# A nanobody against a PH domain-containing protein

The target, a PH domain-containing protein from Bilateria: MHACRQPMEGQLSKYTNVMKGWQYRWFVLNPELGRLEYFEKEEHKKLQKPSRGNVMLAGAVICPSDEDSQTFIVNAVNGEVYRLKALDARERQHWVNRLRATAEYHGDFMVSLIGWLVFKLCG

The starting nanobody, numbered sequentially rather than by an antibody scheme: QVQLVESGGGLVQAGASLRLSCAASGSISSYPKSAMGWYRQAPGKQRELVAAIILSDDETNYADSVKGRFTISRDRAKNMVYLQMNSLKPEDTAVYYCNFYFVVRGVLRQSWGQGTQVTVSS

The predicted pose of the binder on its target:
């Protein structure tokens, strides 16, 4: 199993809460560190400001949502849940593929029983 | 909400068999992307998944440490899940937990039972 080495970044919508709803955020995937972090906007990342949040991807479960073709969920081991929305189905699949590759590289569940279970439930 | 109650644990000698049962309350058929599993946790160790069954098609899988010795199965009509444990070893000693996994709109959720003790002596 090989992790993708290319960094990835871009805008996604993140569900924050019922009051604020979906907000655009600039997401940065660091495959070597196994981390997904986000900034209020790209400018904040470029200025090297602290990220607004992050989640470790080791062991994380990334599931496309059946509710539409754009939404996907990052289920982190620590219990954090990022509800994210891509521009379209192609962009969603690209993010899901890259996040899954990173999670598998840094986790112990690749050919494990938990990995099998995740594939069967999250498709 | 699904509630789970395990039973069938006990003290047995190495080489013996036990059958654990898990009674599920509530409608597990409401969740098309769901599974039942058996975890175990020995003192001082992390909880580990040892067997799982996918509820849509009854496909099963096992941890390497129990393959060939443990069998997960279920009775759909009774809402029961079973773990047949054969050729038990002292290292199988643990509290065994039934677990219900389900995915709703991409969010993975779990329900846990209270556990049943299995002790395997030499």

All structures and effects on binding described here were computed, not measured, and may be mistaken.

## CDR2 and the tip of CDR3

The first candidate changed the binder's aspartate 57 to glutamate and valine 107 to leucine. Asp57 had only grazed target Lys120, while Val107 had packed against target Ile73. The candidate ranked lower than the starting baseline. Glu57 formed a salt bridge with Lys120, but Leu107 lay against target Val81 instead of Ile73, and binder Leu108 lost its backbone hydrogen bond to target Asn75. The larger side chain may have nudged CDR3 out of place.

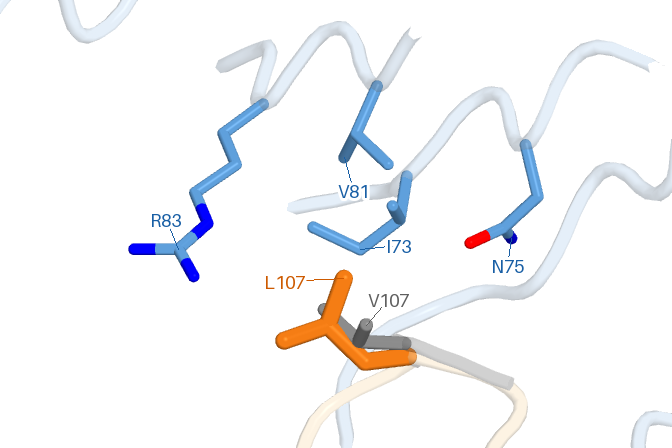
Valine 107 to leucine near target Ile73, Asn75 and Val81, with the old side chain gray, the new one orange and the target's residues blue. Only one of the repeated predictions is pictured each time, with dashes for its possible hydrogen bonds; the discussion ignores those that don't recur across predictions.

Next came asparagine 61 to valine and arginine 105 to valine. Asn61 had rested on the target's Leu113 and Trp116. Arg105 had lain against target Glu67, its backbone hydrogen-bonded to target Ser65. This pair ranked far lower, and the binder could not be placed reliably. Removing a positive charge beside an acidic loop was a plausible cause, though the changes were not separated.

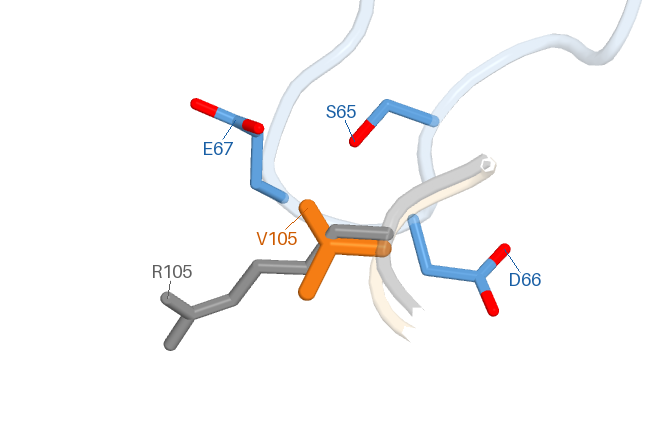
Arginine 105 to valine beside target Ser65, Asp66 and Glu67.

Another candidate combined isoleucine 54 to glutamate with asparagine 61 to lysine. Both original residues had touched target Trp116, with Ile54 also reaching Lys120 and Asn61 reaching Leu113. It ranked lower. The new side chains kept those partners, and binder Asp57 gained a salt bridge to Lys120, so the contacts did not explain the decline. Charged groups may have been costly to bury against this largely nonpolar helix.

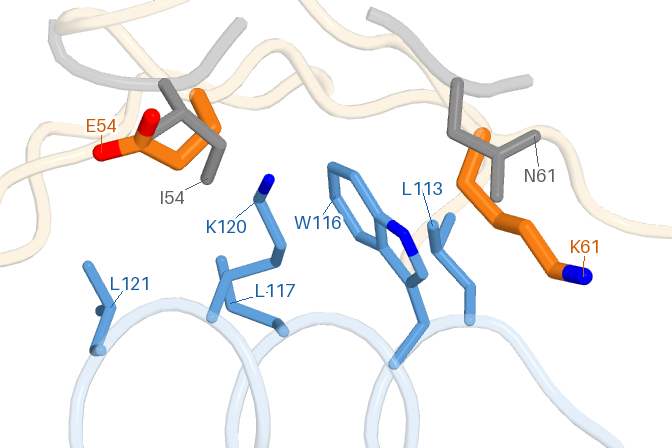
Isoleucine 54 to glutamate and asparagine 61 to lysine near target Leu113, Trp116 and Lys120.

Arginine 105 to glutamate was then paired with glycine 106 to leucine. The backbones of these residues had hydrogen-bonded to target Ser65 and Asn75, respectively. The ranking fell steeply, and no dependable pose emerged. Glutamate could have been repelled by the acidic loop, and leucine could have crowded a turn suited to glycine.

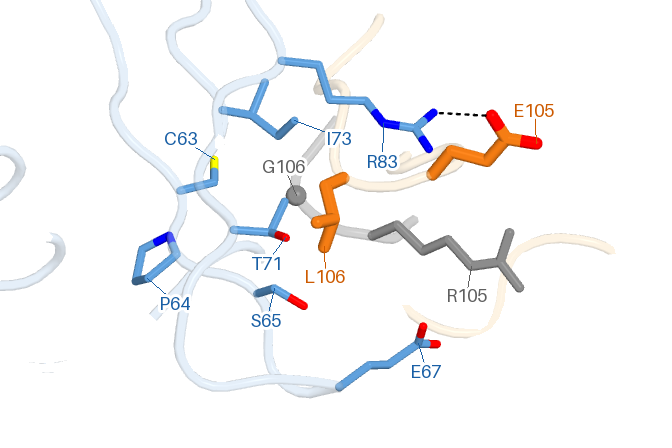
Arginine 105 to glutamate and glycine 106 to leucine near target Ser65, Glu67 and Ile73.

## Along the target's helix

The next candidate carried serine 56 to alanine and valine 103 to isoleucine. Ser56 had made no lasting contact, whereas Val103 had packed on target Leu121. It ranked higher and became the baseline. Ala56 remained clear of the target, while Ile103 touched Cys122 as well as Leu121. Fuller nonpolar packing at the end of the helix may have helped, but an indirect effect of the alanine was also possible.

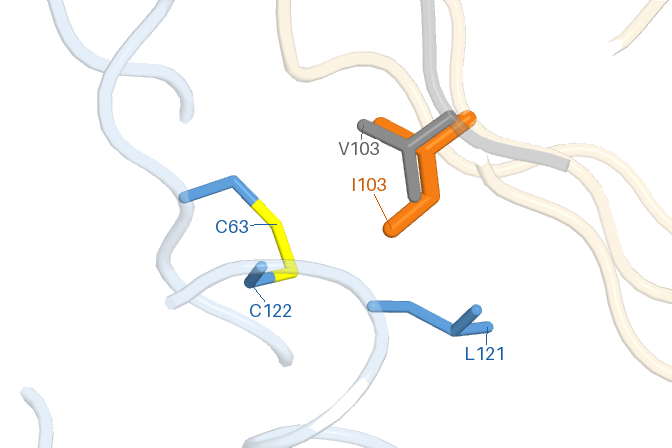
Valine 103 to isoleucine among target Cys63, Leu121 and Cys122.

Phenylalanine 102 to arginine altered a CDR3 residue with no steady target partner. This single change also ranked higher and was carried forward. Arg102 found no partner either, but its neighbor Ile103 now packed against target Cys63. The benefit was probably indirect, perhaps from a shift in the loop or from a side chain better suited to water.

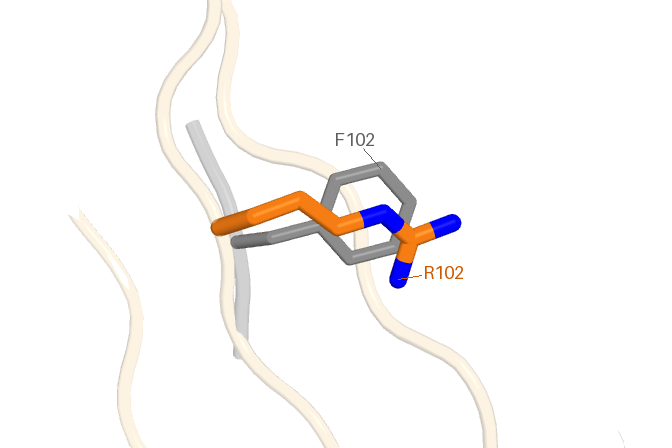
Phenylalanine 102 to arginine, with no target residue close enough to be drawn.

Tyrosine 101 to glycine removed a ring that had leaned on target Leu117. The candidate ranked about level with the baseline, which was retained. Gly101 merely brushed target Leu121. The ring's packing apparently contributed little overall, or its loss was offset in a way the contacts did not reveal.

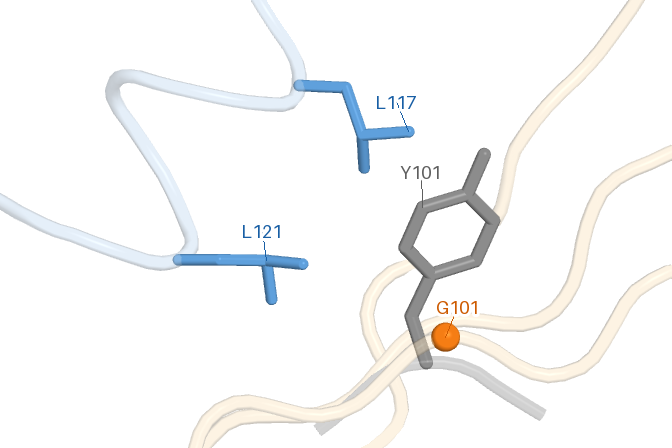
Tyrosine 101 to glycine beside target Leu117 and Leu121.

Glutamate 59 to aspartate shortened a side chain that had packed on target Trp116 and formed a salt bridge with Lys120. The ranking was essentially unchanged, and glutamate stayed. Asp59 preserved both interactions and also packed against Lys120, which gained a second salt bridge from binder Asp57. The flexible lysine seemed able to accommodate an acid of either length.

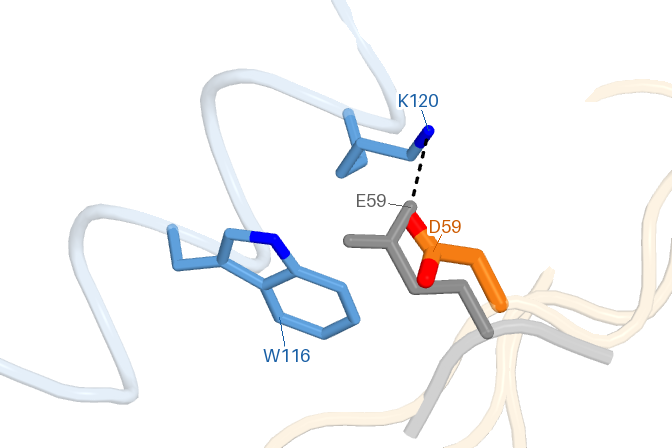
Glutamate 59 to aspartate next to target Trp116 and Lys120.

## The target's strands and acidic loop

Glycine 106 to glutamate was tried with leucine 108 to aspartate. Both original residues had made backbone hydrogen bonds to target Asn75, and Leu108 had also packed against it. The candidate ranked far below the baseline, with no trustworthy placement. Any side chain at 106 may have disturbed the turn, and two more acids near the target's Asp66 and Glu67 could have added repulsion.

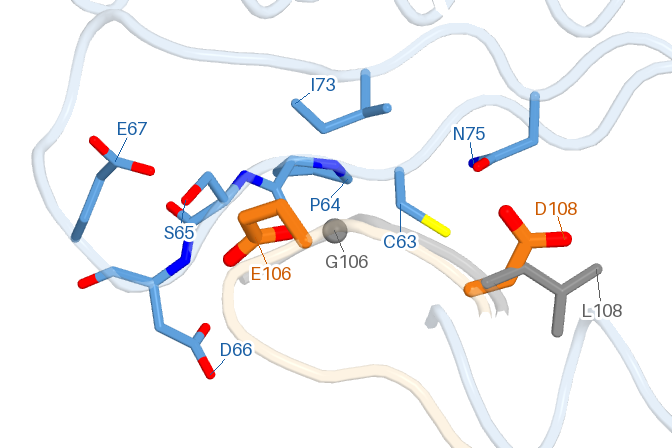
Glycine 106 to glutamate and leucine 108 to aspartate, overlaid on the baseline pose near target Asp66, Glu67 and Asn75.

A further candidate joined aspartate 57 to phenylalanine with arginine 105 to glutamate. Asp57 had lacked a steady partner in this baseline, while Arg105 had still engaged target Ser65 and Glu67. It too ranked far lower. Phe57 made no lasting contact, and Glu105 sat close to the like charge of Glu67. Binder Glu59 gained packing on target Lys120, but Val107 came away from target Ile73. Repulsion at the loop was the likeliest explanation.

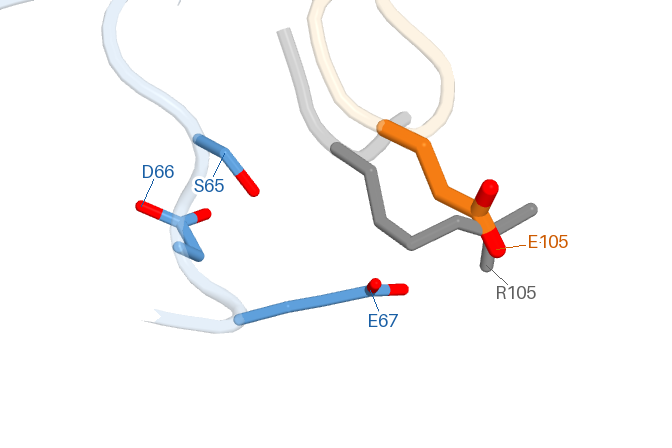
Arginine 105 to glutamate facing target Ser65, Asp66 and Glu67.

Isoleucine 103 to valine, a return to the starting residue, accompanied leucine 108 to threonine. Ile103 had touched the target's Cys63 and Leu121, and Leu108 had rested on target Asn75 while hydrogen-bonding to it through the backbone. The result ranked higher and became the new baseline. Val103 packed on Leu121 and Cys122. Thr108 kept the contacts with Asn75, added another hydrogen bond to it and reached target Val61. Threonine's hydroxyl and methyl groups plausibly suited this partly polar surface, although neither change was tested alone.

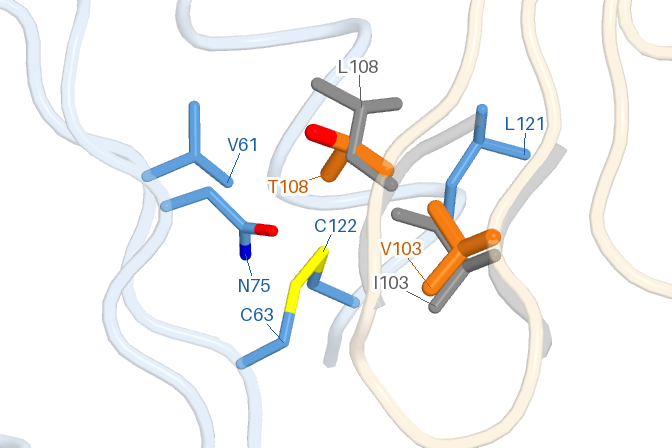
Isoleucine 103 to valine and leucine 108 to threonine near target Val61, Asn75, Leu121 and Cys122.

## The helix face and the CDR3 turn

Alanine 35 to aspartate and threonine 60 to asparagine altered two residues in only light contact, Ala35 with target Leu117 and Leu121, and Thr60 with target Trp116. A much lower ranking followed, and the pose became uncertain. A carboxylate facing two leucines would probably have shed water without finding a polar partner, though Asn60 may have contributed.

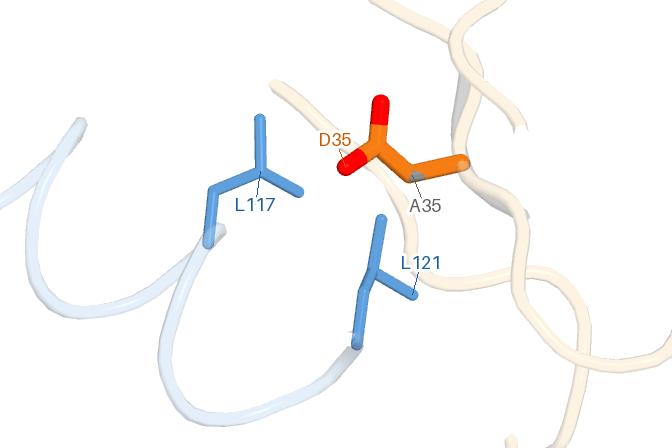
Alanine 35 to aspartate, superimposed on the baseline pose beside target Leu117 and Leu121.

Asparagine 61 to valine returned, this time with tyrosine 101 to phenylalanine. Asn61 had packed on the target's Leu113 and Trp116, and Tyr101 on its Leu117 and Leu121. The candidate ranked lower. Both replacements kept these contacts, but binder Ile54 lost its packing on target Lys120, as did Val103 on target Leu121. The more hydrophobic pair may have subtly reseated the binder on the helix.

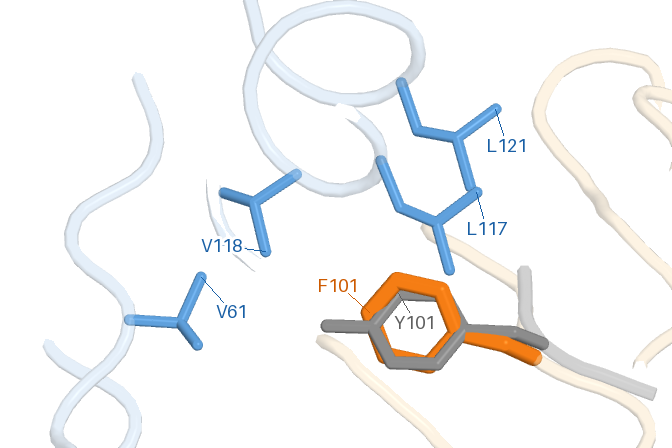
Tyrosine 101 to phenylalanine near target Leu117, Val118 and Leu121.

Glycine 106 to leucine was also combined with valine 107 to glycine. Gly106 had supplied a backbone hydrogen bond to target Asn75, and Val107 had covered target Ile73 and Val81. This candidate ranked far lower and yielded no convincing pose. The changes likely added bulk where there was little room and removed it where it was useful.

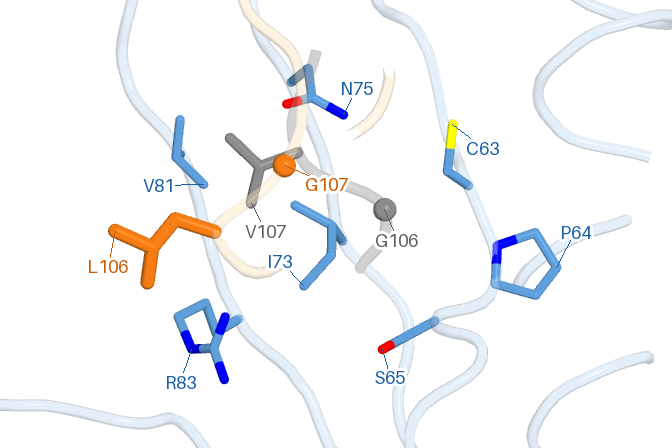
Glycine 106 to leucine and valine 107 to glycine, laid over the baseline pose near target Ile73, Asn75 and Val81.

Threonine 60 to methionine came with glycine 106 to tyrosine. Thr60 had skimmed target Trp116, while Gly106 had held its backbone bond to target Asn75. Again the ranking dropped sharply. Met60 still only skimmed Trp116, whereas Tyr106 lay against the target's Asp66 and Glu67 without the bond to Asn75. Binder Arg105 lost its backbone bond to target Ser65, and Val107 left target Ile73, suggesting that the ring had displaced the tip of CDR3.

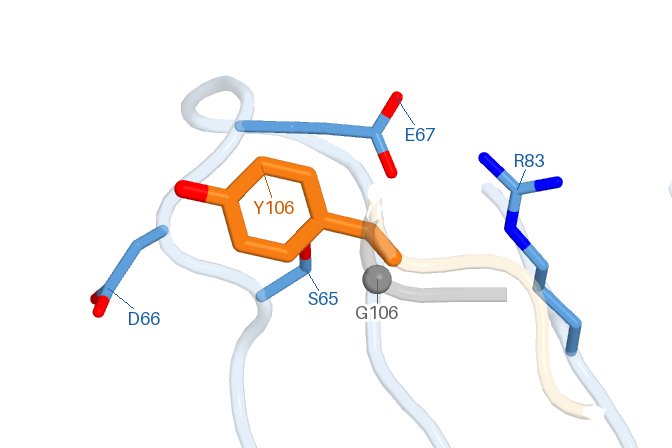
Glycine 106 to tyrosine near target Ser65, Asp66 and Glu67, with the old binder laid onto the new pose.

## The interface as a whole

The best design carried serine 56 to alanine, phenylalanine 102 to arginine and leucine 108 to threonine. It ranked far higher than the start, and its interface was predicted with confidence.

Its sequence: QVQLVESGGGLVQAGASLRLSCAASGSISSYPKSAMGWYRQAPGKQRELVAAIILADDETNYADSVKGRFTISRDRAKNMVYLQMNSLKPEDTAVYYCNFYRVVRGVTRQSWGQGTQVTVSS

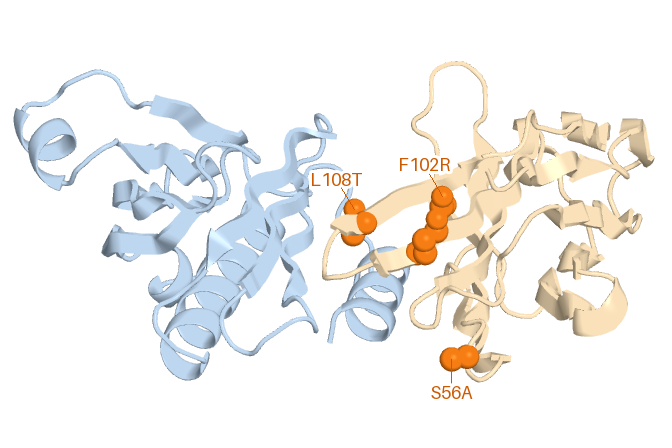
The final complex, with the target pale blue, the binder pale orange and side chains that differ from the start as orange spheres.

Along the target's helix from Leu113 to Cys122, the predictions favored largely nonpolar packing by binder Leu49, Ile54, Asn61 and Val103. Tyr101 also packed there, but its ring appeared dispensable. Complementary charges flanked this surface, with an acid of either length at binder position 59 meeting target Lys120, and binder Lys33 meeting target Asp66.

At the target's strands and loop, they favored a CDR3 that kept its backbone hydrogen bonds: Arg105 to target Ser65, and Gly106 and Thr108 to target Asn75. A compact valine at 107 suited target Ile73 and Val81, a small hydroxyl-bearing side chain at 108 suited Asn75, and arginine was preferred to phenylalanine at 102 despite making no steady contact.

The warnings all came from paired changes and were therefore less certain. The predictions disfavored any side chain tried at binder position 106, loss of the arginine at 105, especially to an acid, and new charges at 35, 54 or 61 against the helix.